Interviewer: How does a small helical protein grip a site made mostly of loops, where exposed backbone lies among aromatic and charged side chains? The target is a nitroreductase domain-containing protein from Sutterellaceae.

Target sequence: MVKSISLPAPAILSAPLKDALSQRRTNRECSSEALTDAELAALLWASAGITADDGRRTTPSTLDLRAVSPYVLRKDGVWRWDAAQNELEQLASEDVRKVSTAYQFEYVEKAPVTIAFVVDTERAKTARPTGPYVDAGTMGQSCYLAAASLGLAGCIRASFDHDELRKAMTLDERFEPIVLFTCGRPLSFNSNSR

Starting minibinder: MLEELRRRLRNYDPNDLEFARFVMSTMANPELRERIIDDPELIRLLRRYMDAAGVDLDNPNPDSKVARLVVGFAIDFDDDPEMRRLLDLIMEGQ

Folding the sequences together gives this model.
Amino acid sequence: MVKSISLPAPAILSAPLKDALSQRRTNRECSSEALTDAELAALLWASAGITADDGRRTTPSTLDLRAVSPYVLRKDGVWRWDAAQNELEQLASEDVRKVSTAYQFEYVEKAPVTIAFVVDTERAKTARPTGPYVDAGTMGQSCYLAAASLGLAGCIRASFDHDELRKAMTLDERFEPIVLFTCGRPLSFNSNSR
Amino acid sequence: MLEELRRRLRNYDPNDLEFARFVMSTMANPELRERIIDDPELIRLLRRYMDAAGVDLDNPNPDSKVARLVVGFAIDFDDDPEMRRLLDLIMEGQ
Repeated sequence: MVKSISLPAPAILSAPLKDALSQRRTNRECSSEALTDAELAALLWASAGITADDGRRTTPSTLDLRAVSPYVLRKDGVWRWDAAQNELEQLASEDVRKVSTAYQFEYVEKAPVTIAFVVDTERAKTARPTGPYVDAGTMGQSCYLAAASLGLAGCIRASFDHDELRKAMTLDERFEPIVLFTCGRPLSFNSNSR
Repeated sequence: MLEELRRRLRNYDPNDLEFARFVMSTMANPELRERIIDDPELIRLLRRYMDAAGVDLDNPNPDSKVARLVVGFAIDFDDDPEMRRLLDLIMEGQ
């Protein structure tokens, strides 16, 4: 049986947009404390939640291809998010977070969640190479705003070997992780990242 | 750590991923980064290394894994003016 986790609705995203925008910062200083299922669900929904009957999402998609999707890397494995069912499906049980960085090994092992934005290259084949990266950028900014709304510390990351991470995630060559968002609970009394 | 960086910047394989990771790790450390910024010889050695590895932030060598990692490193630090200052010095020779 495939291991699945149902996630709660993202009702906890209630901060005014201006406040979230004003507070948005890159912050790599976090504790190892786990995020709640509600916090994780909010991040995922912000990045690619379905908001219309026709499958349109919280973030736009180049040519409406919807070729970029979030996956979750945690200590307990690799998870694919099904936006329609709001469920996580486990693809692997190994902790692969260290594979998601070229140099920040302590940070990525401490941070409880890394979201990987993964291109389905078959779906993306009619887009210019820049299209999926624009999609991932909008998804990452939505994650930043959700993190700010929840008082979490987040960071978009791009320095990693795509092929090594793909293999560690047990994804075939059709799929390519291109951008990451790492998130954790901020350290007490920390100032903004500068 | 900076003495090891200085020594290794004189004799390296520009395709060596472990060395690339070492370089990025030292630049990511705020205390070490400040000391690199203040060391013109290290800046020149880093520029020579980046050139040899095909790192050009405007037009990176697509066949170089090192170049791809370093471009991603710059993105990791988009919000960081001190990292931007270091990268500018390396790429401009300043």

Designer: It has to combine nonpolar packing with well-placed polar partners. All structures and binding outcomes here come from prediction, with nothing measured.

Interviewer: We begin with L69M, D76W and F77L in the binder. What happens?

Designer: Computed binding goes down sharply. D76 hydrogen-bonds to the target's R28, Y103 and the backbone of A158 and S159, whereas tryptophan finds no stable partner. The pose shifts, L77 trades target R28 and Y103 for I156 and A158, and M69 loses F160. Removing the aspartate's polar network is a likely cause.

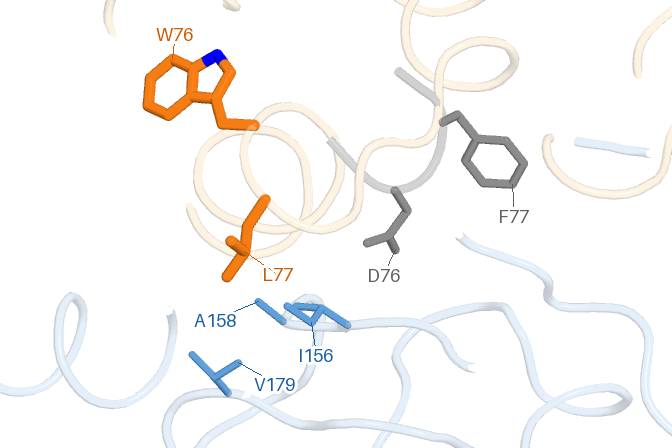
D76W and F77L near target I156, A158 and V179, with the old binder laid onto the new pose; old side chains are gray, new ones orange and target residues blue. These views use one predicted model apiece and draw its polar contacts as dashes; only those that persist from model to model count as bonds in the text.

Interviewer: What about R21W with G72Y?

Designer: That is a large predicted loss, with no reliable pose. R21 normally hydrogen-bonds to the target's A102 backbone and pairs with E164. Tryptophan lacks that charge, and tyrosine may be too big where glycine grazes target A158 and S159.

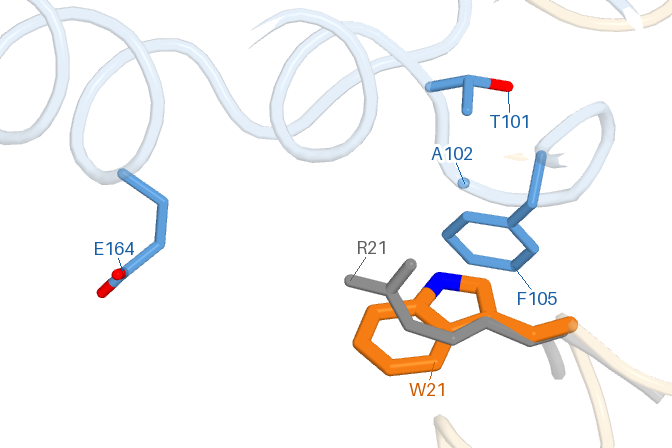
R21W with target T101, A102, F105 and E164.

Interviewer: And K65A, F73Y and D79A?

Designer: The variant is predicted to bind far worse and cannot be placed with confidence. The alanines remove salt bridges to target D161 and R24, while a hydroxyl is added to the ring that lies against target Y103. Any of these could matter.

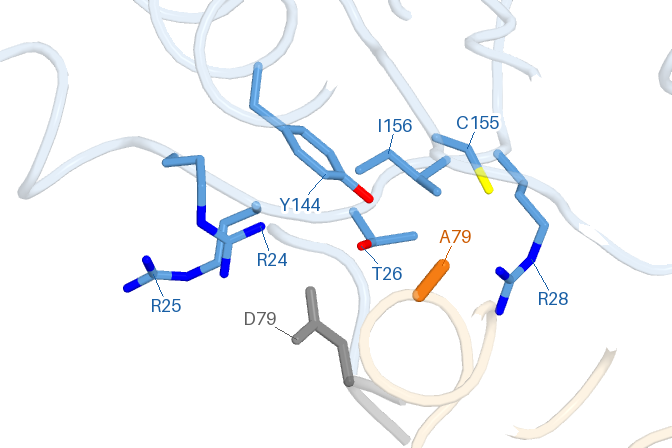
D79A, laid onto the earlier design's pose, near target R24, T26 and R28.

Interviewer: Next come M24L, G72D and I75F.

Designer: They are predicted to impair binding severely. In the working design, M24 rests on target Y103, I75 on A158, and G72 skims A158 and S159. Added branching and bulk might crowd this surface, but the pose is too uncertain to tell.

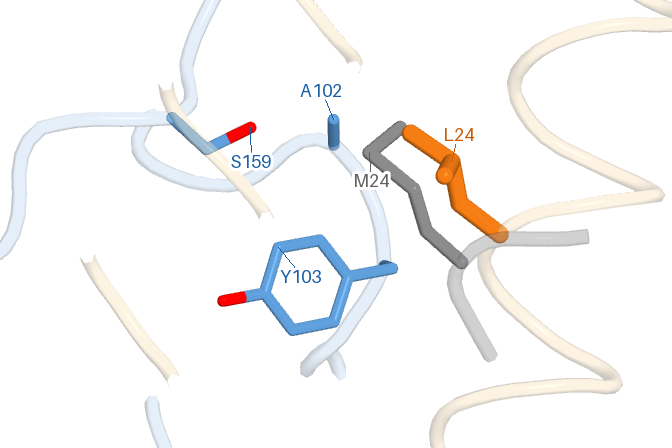
M24L with target A102, Y103 and S159.

Interviewer: How do A28G and F73H fare?

Designer: They are far inferior by the score, leaving no dependable pose. Both original residues press against target Y103. Glycine removes a methyl group and can loosen a helix, and histidine is more polar than phenylalanine, so the tyrosine probably loses nonpolar cover.

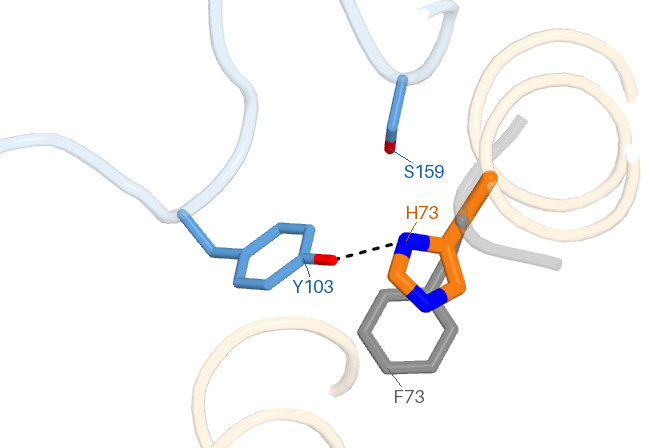
F73H with target Y103 and S159.

Interviewer: What do R21Q, L69V and P81L do?

Designer: Computed binding falls steeply. Q21 still touches target A102 but loses the backbone hydrogen bond and the E164 salt bridge. The shorter V69 no longer reaches target F160, and L81 gives up proline's marginal contact with R194. The first two changes seem the likelier causes.

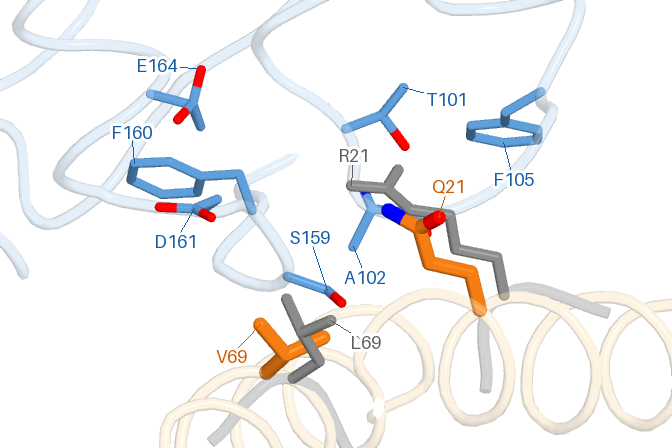
L69V and R21Q with target A102, F160 and E164.

Interviewer: And F73M with D78A?

Designer: This pair is a predicted gain and becomes the working design. M73 keeps phenylalanine's contact with target Y103, and binder D76 gains a hydrogen bond to Q104. Neither residue at 78 holds a contact. Flexible methionine may fit the tyrosine better, though the substitutions share the credit.

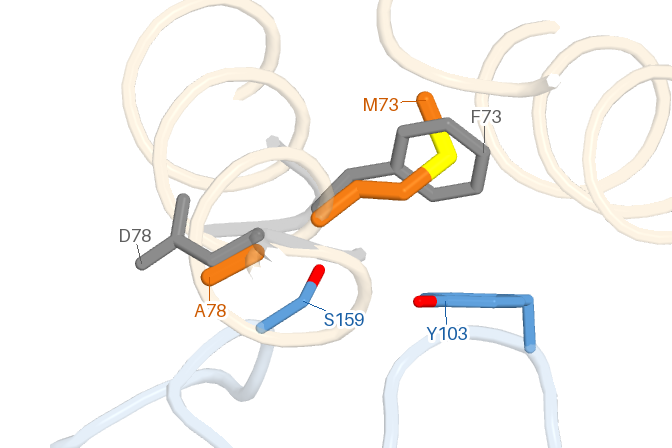
F73M and D78A, with target Y103 and S159.

Interviewer: On that background, what about R21K, I75Q and D76E?

Designer: They are predicted to bind much worse. K21 swaps the hydrogen bond to target A102 for a salt bridge with E164, and Q75 largely lets go of A158. E76 keeps aspartate's hydrogen bonds, but binder D79 loses target T26. Perhaps the longer acid displaces the neighbouring loop.

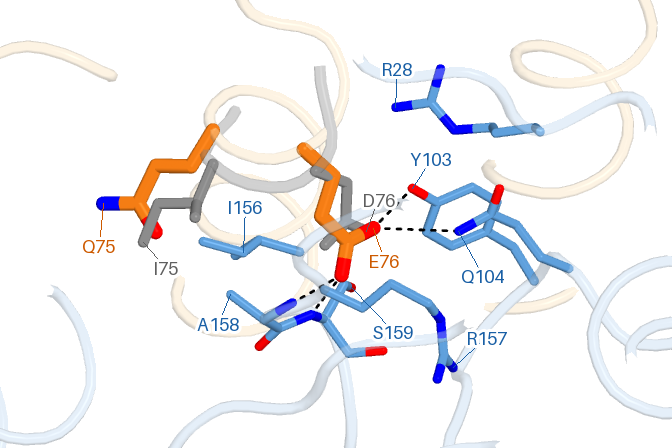
D76E and I75Q with target R28, Y103, R157, A158 and S159.

Interviewer: Then Y49F and G72D?

Designer: Computed binding is essentially unchanged, so the working design stays. Position 49 makes no lasting contact either way. D72 settles against target A158 and S159, and binder S25 picks up Q104, while D76 and D79 lose hydrogen bonds to Q104 and the T26 backbone. There is apparently room for aspartate here.

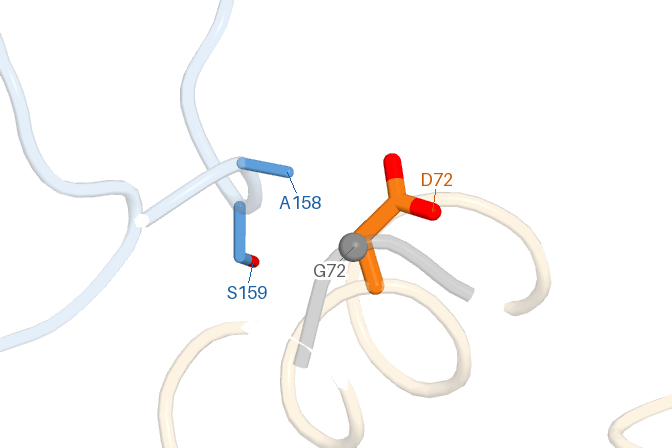
G72D with target A158 and S159.

Interviewer: What follows from M24K and L69M?

Designer: A large predicted loss, without a trustworthy pose. Lysine brings charge where methionine lies against target Y103, and M69 replaces the branched leucine that spans target A102 and F160. Both plausibly disturb nonpolar packing.

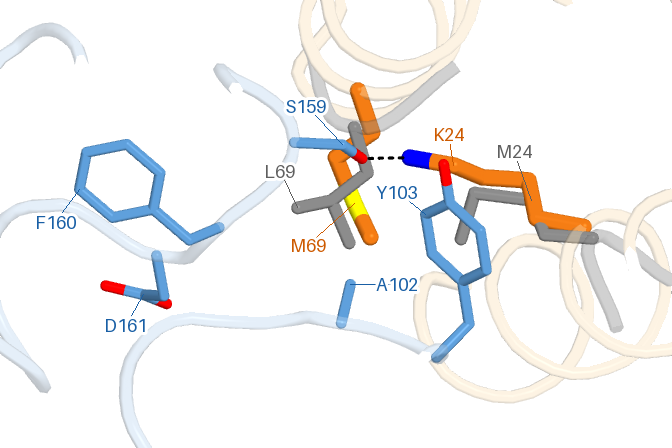
L69M and M24K with target A102, Y103 and F160.

Interviewer: How about A28F and D80L?

Designer: They are inferior by the score. F28 extends alanine's contact with target Y103 to R28 and Q104, but L80 forfeits aspartate's salt bridge to that same arginine. The extra packing may not repay the lost charge pair.

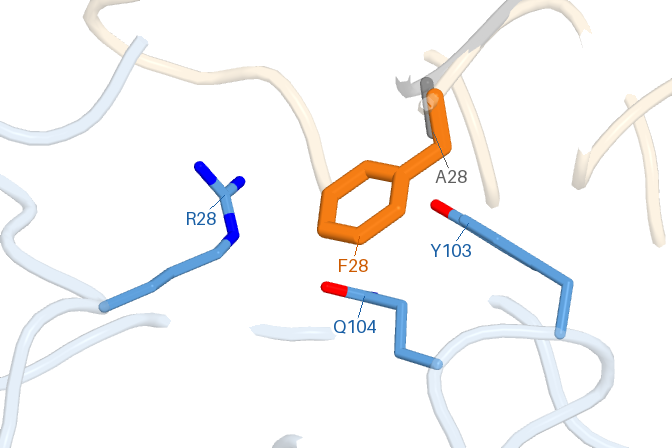
A28F with target R28, Y103 and Q104.

Interviewer: And R21Y with P30L?

Designer: Computed binding goes down. Tyrosine stays against target A102 without arginine's hydrogen bond to its backbone, and binder D76 loses Q104. Position 30 has no persistent contact before or after, so I suspect the arginine's removal.

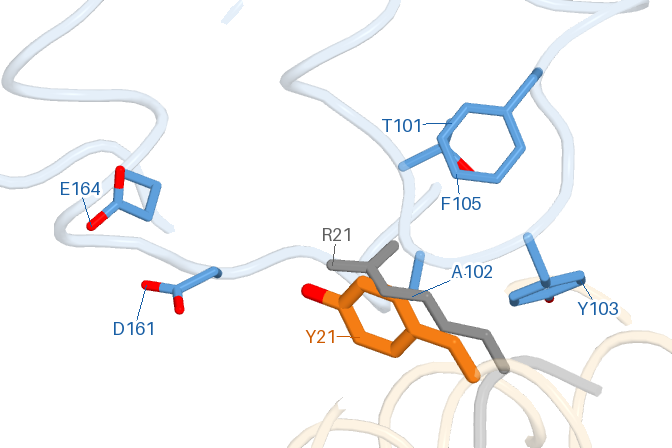
R21Y with target A102, F105 and E164.

Interviewer: What about M24L and A28L?

Designer: The pair is predicted to impair binding. Both leucines still meet target Y103, and new packing appears at H162 and Q104. However, binder R21, D76 and D79 lose hydrogen bonds to A102, Q104 and the T26 backbone. The branched side chains may nudge the binder out of alignment.

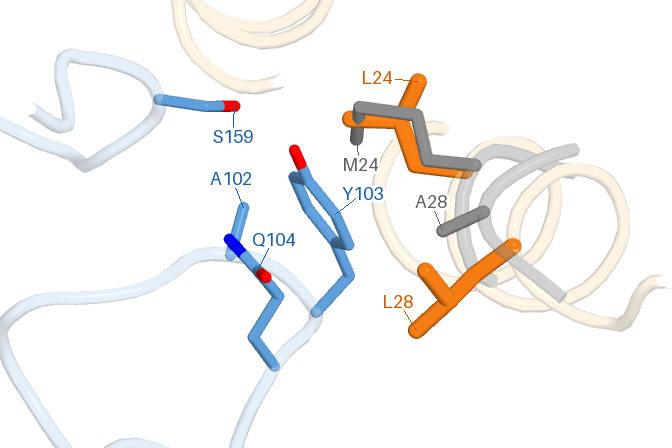
M24L and A28L with target A102, Y103, Q104 and S159.

Interviewer: Now K65D and D79K.

Designer: Computed binding drops drastically, and no convincing pose remains. D79 pairs with target R24 and hydrogen-bonds to T26, while K65 only brushes D161 in the working design. Each reversal would put like charges together, so repulsion is a reasonable explanation.

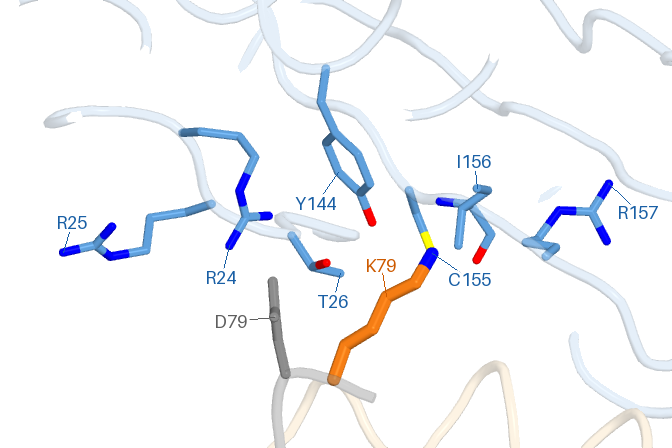
D79K, laid onto the earlier design's pose, near target R24, R25 and T26.

Interviewer: What comes of S25G, M73A and F77Y?

Designer: The variant is predicted to bind worse. Position 25 still grazes target Y103, A73 still touches it, and Y77 keeps phenylalanine's contacts with target R28 and Y103. Binder D76 loses Q104. The contacts explain little, though alanine presumably covers less of the tyrosine.

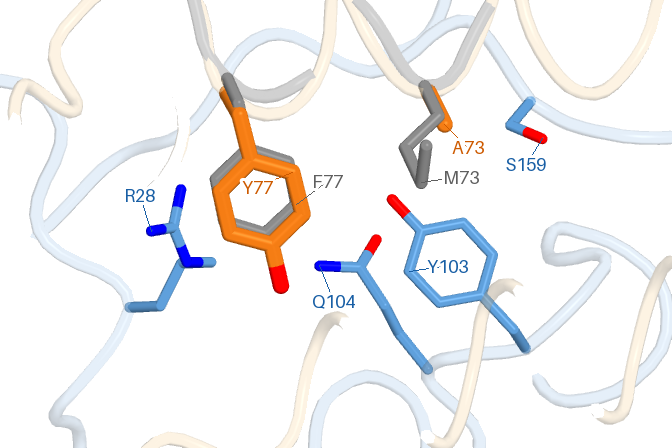
F77Y and M73A with target R28, Y103, Q104 and S159.

Interviewer: And S25T, N29D and L87F?

Designer: They are predicted to improve binding and are carried into the working design. T25, like serine, only skims target Y103, and positions 29 and 87 stay without regular contacts, so the interface offers no clear explanation. Binder D76 loses Q104 here too, suggesting that this hydrogen bond is dispensable.

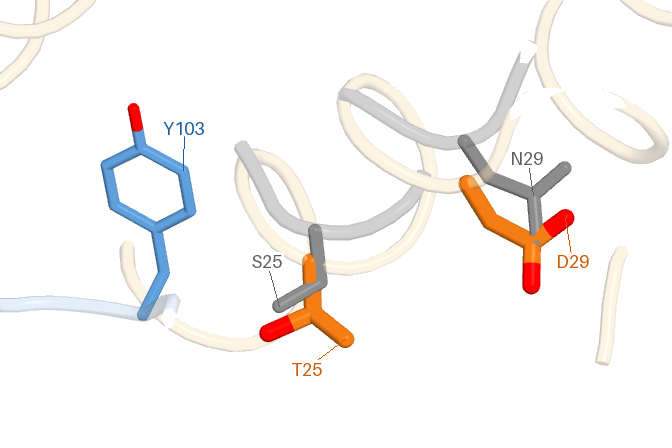
S25T and N29D, with target Y103.

Interviewer: What about M73F with E82T?

Designer: That is a predicted loss. Phenylalanine meets target Y103 as methionine does, and neither residue at 82 engages the target. This fits a preference for methionine at 73, although the second substitution prevents a clean comparison.

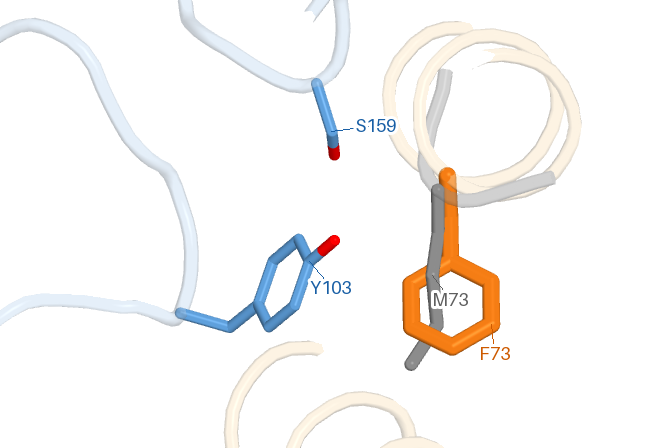
M73F with target Y103 and S159.

Interviewer: Which design comes out best?

Designer: The one from the S25T round, which carries S25T, N29D, F73M, D78A and L87F. It is predicted to bind far better than the start, with a confidently modelled interface.

Final sequence: MLEELRRRLRNYDPNDLEFARFVMTTMADPELRERIIDDPELIRLLRRYMDAAGVDLDNPNPDSKVARLVVGMAIDFADDPEMRRLFDLIMEGQ

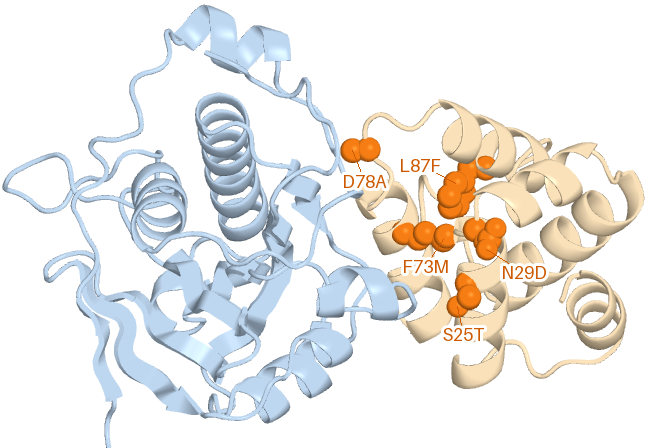
The final complex, with the target pale blue, the binder pale orange and side chains that differ from the start as orange spheres.

Interviewer: So what does this target want from a binder?

Designer: The predictions favor nonpolar cover around target Y103, supplied by binder M24, a small A28, a flexible M73 and an aromatic F77. Alongside, they favor leucine at 69 to reach target A102 and F160, and isoleucine at 75 against A158.

The polar centre is binder D76, whose short acidic side chain hydrogen-bonds to target Y103 and the A158 and S159 backbone. Around it, the predictions favor acids at 79 for target R24 and T26 and at 80 for target R28, with lysine at 65 for D161. Arginine is retained at 21, although it ends up against target F105 without its early polar contacts.

They disfavor reversing those charges, replacing D76, enlarging A28, or putting more polar residues at 24 and 73. Because the substitutions come in groups, each of these preferences is an inference, and more contacts alone do not ensure better predicted binding.